The target was a bacterial cytoplasmic protein, and the site was a largely helical surface on which nonpolar side chains lay among charged and polar ones.

The target sequence was: MPNTADKQTSPQQELIDAINQIMPFGKYQGRRLLELPEPYLVWFHKEGFPNNKLGRQLALIYEVKLNGLEGMLKPLLKRKAPK

The binder was an antibody Fv with the starting sequence: VH: QVQLVQSGAEVKKPGASVKVSCKASGYTSTITLINWMRQAPGQGLEWMGWIDVVLGMTKYADKFQGRVTFTLDTSISTAYMELSRLRSDDTAVYYCARIVLGSGGFFDYWGQGTLVTVSS VL: DVVMTQSPLSLPVTLGQPASISCRSSQSLDDPNVISFFHWYLQKPGQSPQLLIYKVSNRASGVPDRFSGSGSGTDFTLKISRVEAEDVGVYYCMQKIPKSTTFGQGTKLEIK

The two are predicted to dock like this:
């Protein structure tokens, strides 16, 4: 259950940011991270996620898909060109 | 410190239902999955499914689909597992355990277990 | 459905000697199309299970370095370099994929 004390830096906001983040390079440059194909994320998991904010976001998306949460998070995607 | 505290042992007859509670010490602001497992006497662990504590979405293992229901009372930070049409082979210790999204997909905290005995 | 098969199911060990536990998955964890995690848990006598090794080879907080995990594909191994009395309990492997979470049958480690 969300807590109002957590709004500005909450883990929920970190999740929303991650699903809307744009992949900045590679084969799927321009896609939102939530929309990356599972095989591509499996490749990152096997090779290692980058040691930066993007890498932490990719690892979070891996777990989102691992837990079957992709479909319920899609409504939280922003409808215009994400960052 | 995170703790998961479960309700006490239950004795039930075949055909009845049981409802086990799992109270968390403070829900987090991140998506947390409360998973349910059981362990029959002298046997291993069996996953039953999970409930998400933010959206209330559920997933049930195929074996339990139609007999188990997970619910949530966010006002008291408590998840519930209800198993219906009990059989003697449902005798087990039932555990809740959590997965915090972003933690690596493992159960980091477990409840103490609730023994449910089904006997005629 | 994924089946996780452990061997041995019973493992008596002399104090100070090494121990090894195998876990085999019915589906490969190296499948390039399947997102998955693999973990080990220990259930000490009278206690709830606790995380021991996560993501194949990473020790959980507080786990001594005498524990190590390895493996790939369908075959995974937990090793204890020198068994101590506090290592007694039942060891479970676990695989998680989007559709399900599956435990092995458990390996009961005892001091003989």

Residues were numbered sequentially along each chain, not by an antibody convention; binder residues carry the prefix VH or VL, and unprefixed residues belong to the target. All structures were modelled, and their effects on binding were calculated rather than measured.

In the starting model, the backbone of CDR-H3 hydrogen-bonded to E63. CDR-L1 lay against the helical stretches E38 to H45 and Y62 to L66, while CDR-H2 covered N67, L69 and M72. Each mutant was made from, and compared with, the best design up to that point, termed the incumbent.

The pair VH S29R and VH G102M left predicted binding about the same. In CDR-H1, serine had rested on P11, whereas arginine only grazed Q12. In CDR-H3, methionine kept the backbone hydrogen bond to E63 and added packing against L60 and E63. Elsewhere, VH L33 reached L69 and VL I35 gained a backbone hydrogen bond to E38, but VL K96 lost its bond to N67. Gains and losses may have cancelled, and the starting design remained the incumbent.

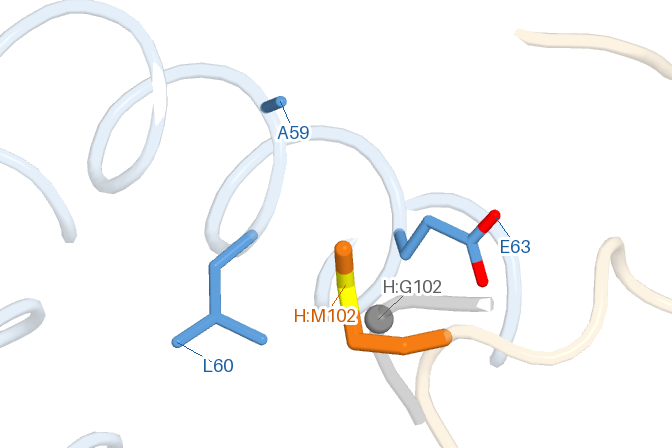
VH G102M is shown beside A59, L60 and E63, with the old side chain gray, the new one orange and target residues blue. In every panel, a dashed line is a polar contact in that particular model; the discussion ignores those that don't recur across predictions.

The calculation was indifferent to VL I97T, in CDR-L3. Isoleucine and the smaller, more polar threonine both made only glancing contact with L66, suggesting that neither contributed much.

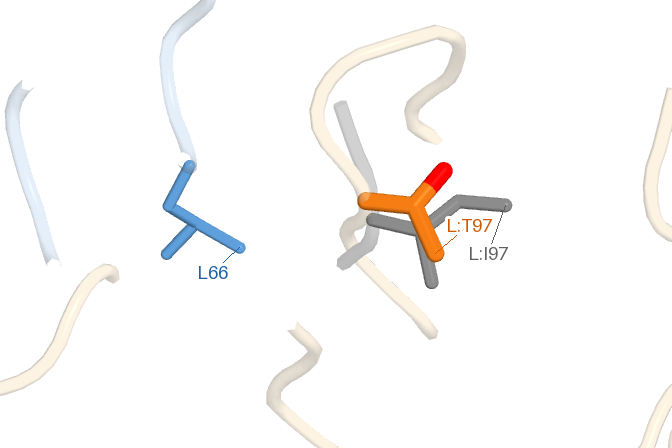
VL I97T is shown beside L66.

VH G104K was predicted to bind about as well as the incumbent. The glycine backbone had hydrogen-bonded to E63, whereas lysine merely brushed that residue. A positive charge near the glutamate thus produced no modelled salt bridge, although losing this one bond was tolerated.

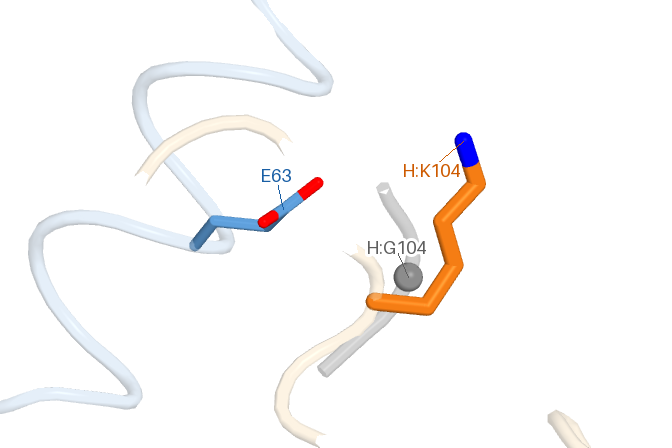
VH G104K is shown with E63.

In CDR-H2, VH V53L made no appreciable difference to predicted binding. Neither valine nor the longer leucine held a consistent contact with the target.

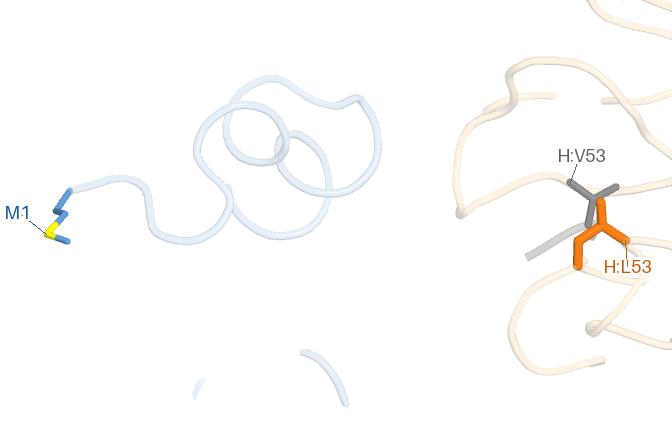
VH V53L is shown with M1 of the target.

VH V53I was likewise neutral in the calculation. Isoleucine preserved the β-branching of valine but also found no stable partner, and the starting design was retained.

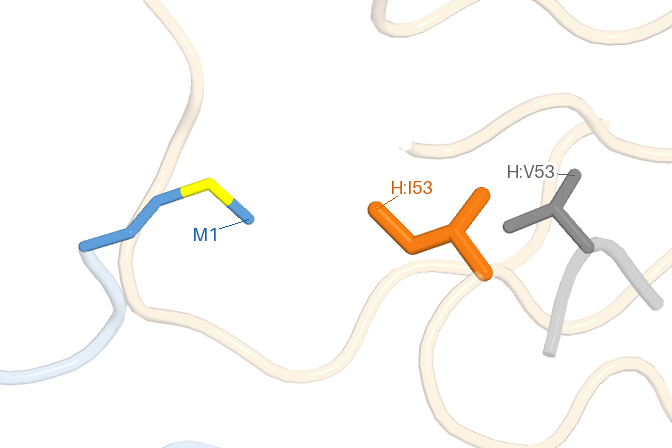
VH V53I is shown with M1 of the target.

VL F37V, in CDR-L1, was predicted to bind far better and became the incumbent. Phenylalanine had lain against H45, Y62, E63 and L66; valine kept only L66, while VH W50 gained packing on M72. The lost contacts did not themselves explain the gain. One possibility was that the rigid ring had crowded the helices, and that a compact aliphatic side chain let the Fv settle more comfortably.

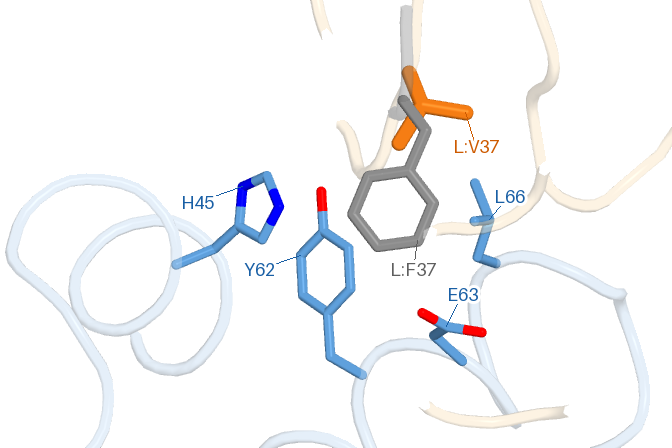
VL F37V is shown among H45, Y62, E63 and L66.

On this background, VH G102N was neither favored nor disfavored by the calculation. Asparagine added packing on L60 and preserved the backbone bond to E63. As methionine had also suggested, the position appeared to have room for a side chain while working mainly through its backbone.

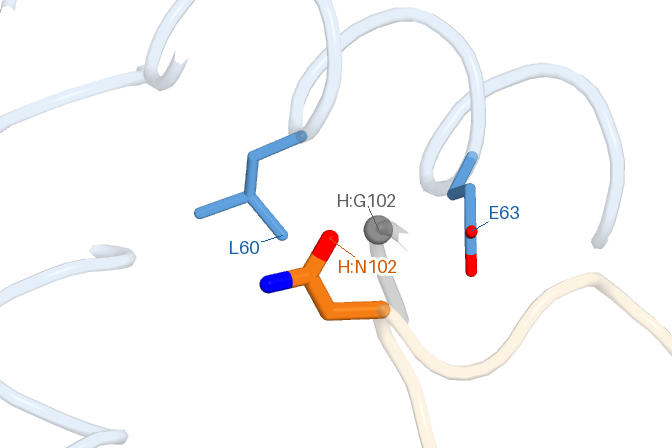
VH G102N is shown with L60 and E63.

Together, VH S103N and VL I35V were predicted to strengthen binding, and both were carried forward. Asparagine made the same backbone bond to E63 as serine. Valine retained the packing of isoleucine on E38, Y62, K65 and L66, and added contact with V42 and a backbone hydrogen bond to E38. The shorter side chain may have let CDR-L1 approach more closely, but neither substitution was tested alone, so the credit could not be assigned.

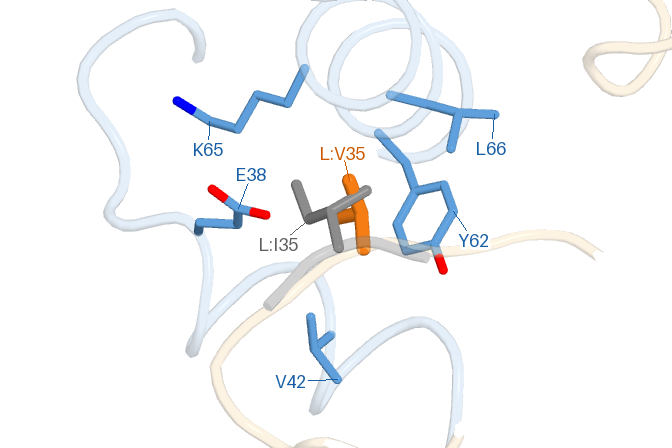
VL I35V is shown among E38, V42, Y62, K65 and L66.

The mutant combining VH L101K and VL P32F was predicted to bind far worse and was discarded. In the incumbent, the CDR-H3 leucine nestled among L15, L60, E63, V64 and L69, while the CDR-L1 proline skimmed P39 and V42. The mutant could not be placed reliably on the target, so its contacts were unknown. Burying a charge in mostly nonpolar surroundings was a plausible cost, though replacing a conformationally restricted proline with a bulky aromatic residue might also have disturbed CDR-L1.

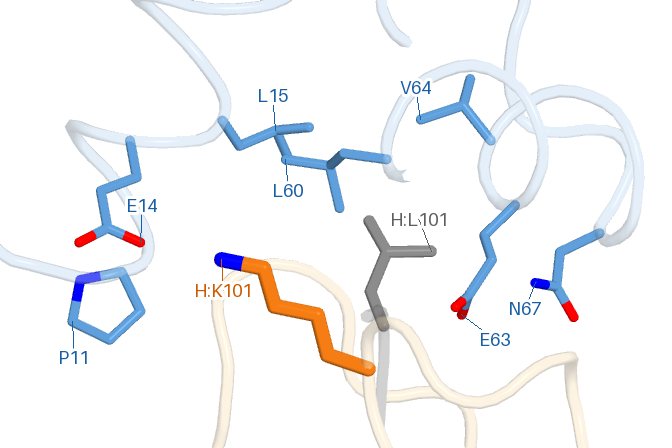
VH L101K is overlaid on the earlier design's pose, with P11, E14, L15, L60, E63, V64 and N67.

The calculation strongly disfavored VL S36E, and the incumbent stood. The backbone bond from this CDR-L1 position to Y62 survived, but VL V35 lost its packing on V42, as did VH W50 on M72. The longer, charged glutamate probably fitted poorly where serine had sat, with effects that spread to both chains.

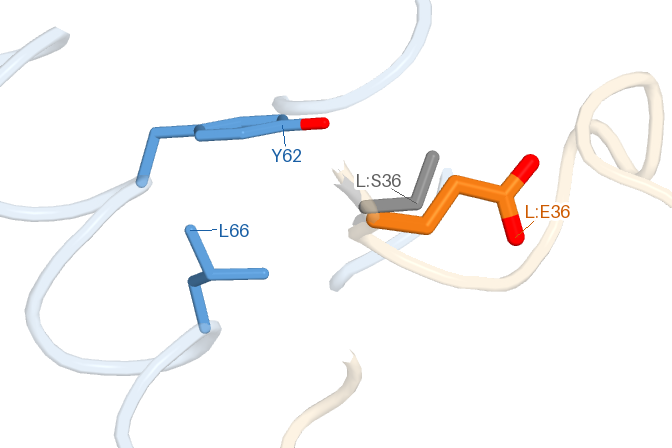
VL S36E is shown with Y62 and L66.

With VH L55I, in CDR-H2, predicted binding was essentially unchanged. Leucine had lightly touched M72 and L73, whereas isoleucine packed on M72. VH D52 also gained contact with that methionine as VH W50 lost it, so packing seemed mainly to be redistributed.

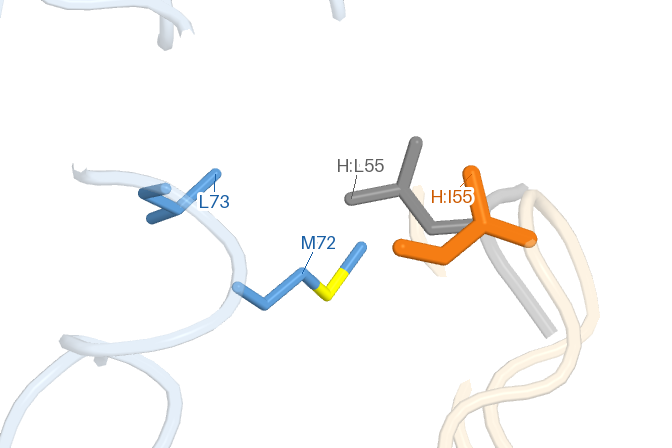
VH L55I is shown with M72 and L73.

VH S29P was computed to be on a par with the incumbent. Serine by now made only marginal contact with P11 and Q12, and proline was similarly marginal against P11, consistent with a position at the rim of the interface.

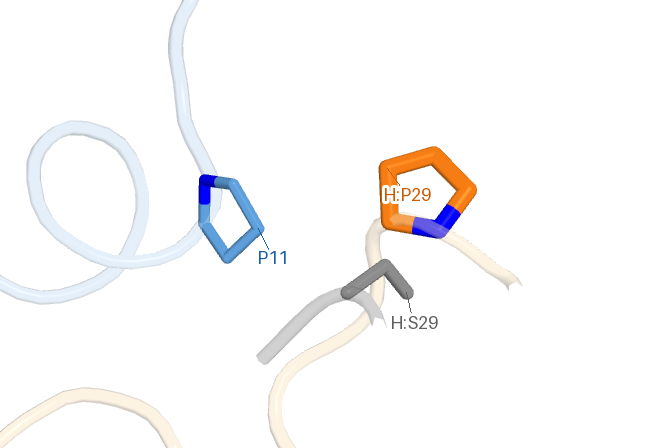
VH S29P is shown beside P11.

VH S29H also had little effect on predicted binding. Histidine gave up the faint contacts of serine and made no lasting ones of its own. VH I31 gained packing on E14 and L60, and VH M57 on L73, but these additions did not displace the incumbent.

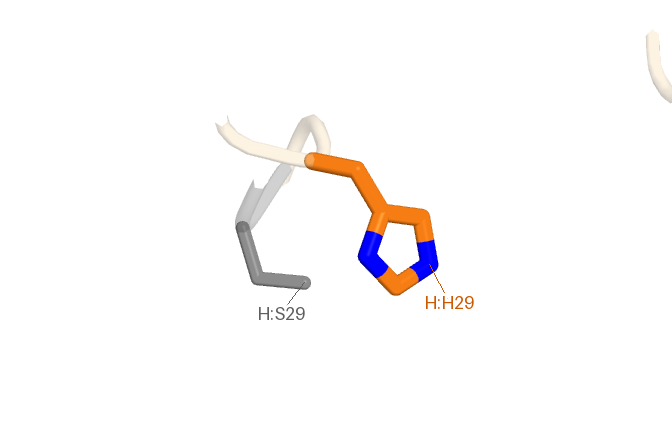
VH S29H is shown with the old binder overlaid on the new pose and no target residue near enough to draw.

Pairing VH G105Y with VL N33D gave no clear change in predicted binding. In CDR-H3, tyrosine packed against Y62, E63 and L66, where glycine had scarcely reached the latter two. In CDR-L1, aspartate rested on P39 as asparagine had. VH L33 also gained contact with L69, and VH G104 a backbone bond to N67. The contacts did not explain the lack of benefit, and opposing effects of the two substitutions could not be excluded. Neither was kept.

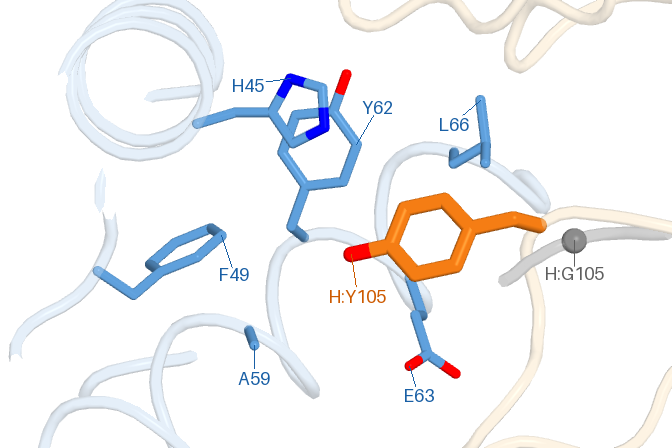
VH G105Y is shown among H45, F49, A59, Y62, E63 and L66.

VH M57F, in CDR-H2, was favored by the calculation and became the incumbent. Methionine had packed on M72 alone, whereas phenylalanine spanned L69, M72 and L73. Elsewhere, VH I31 gained E14 and L60 and VH V54 gained P11, while VH L101 lost L69. The broad, rigid ring probably covered this hydrophobic patch more effectively than the narrow, flexible methionine.

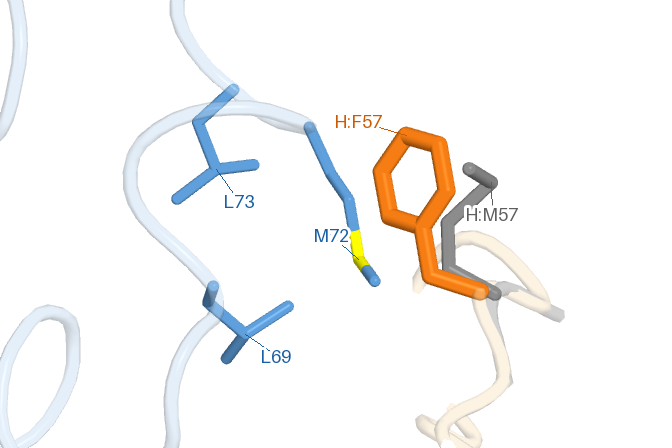
VH M57F is shown against L69, M72 and L73, with the old binder overlaid on the new pose.

VH Y27L, in CDR-H1, was predicted neither to strengthen nor to weaken binding appreciably, and was not adopted. Tyrosine had rested on P2, whereas leucine had no persistent partner, implying that this contact near the target's N-terminus was dispensable.

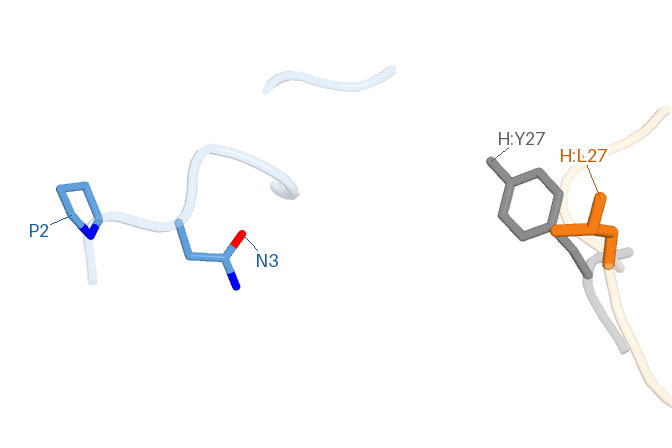
VH Y27L is shown with P2 and N3.

The best design overall carried VH M57F, VH S103N, VL I35V and VL F37V. Its interface was modelled with confidence, and it was predicted to bind far better than the starting design.

Its sequence was: VH: QVQLVQSGAEVKKPGASVKVSCKASGYTSTITLINWMRQAPGQGLEWMGWIDVVLGFTKYADKFQGRVTFTLDTSISTAYMELSRLRSDDTAVYYCARIVLGNGGFFDYWGQGTLVTVSS VL: DVVMTQSPLSLPVTLGQPASISCRSSQSLDDPNVVSVFHWYLQKPGQSPQLLIYKVSNRASGVPDRFSGSGSGTDFTLKISRVEAEDVGVYYCMQKIPKSTTFGQGTKLEIK

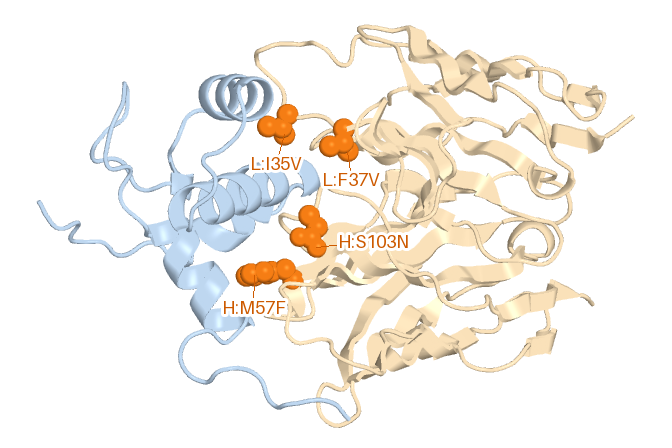
The whole final complex is shown with the target pale blue, the binder pale orange and the side chains that differ from the start as orange spheres.

Taken together, the predictions favored a binder that held E63 through the backbone of VH residues 102 to 105 and surrounded that polar anchor with well-fitted nonpolar packing. On the VH side, this meant leucine at position 101 against L60, isoleucine at 31 against L15 and its neighbours, and aromatic rings at 50 and 57 over L69 and M72, with the latter extending to L73. VH W50 and VL K96 supplied hydrogen bonds to N67. On the VL side, the preferred residues along Y62 to L66 were compact: valine at 37, serine at 36 and valine at 35, the last supported only in combination with VH N103.

The predictions argued against phenylalanine at VL 37, glutamate at VL 36, and the combination of lysine at VH 101 with phenylalanine at VL 32. They offered little return for the substitutions tried at the peripheral positions VH 27, VH 29, VH 53 and VL 97. Additional contacts alone were a poor guide, since the same phenylalanine side chain was favored over the patch around M72 and disfavored beside H45 and Y62.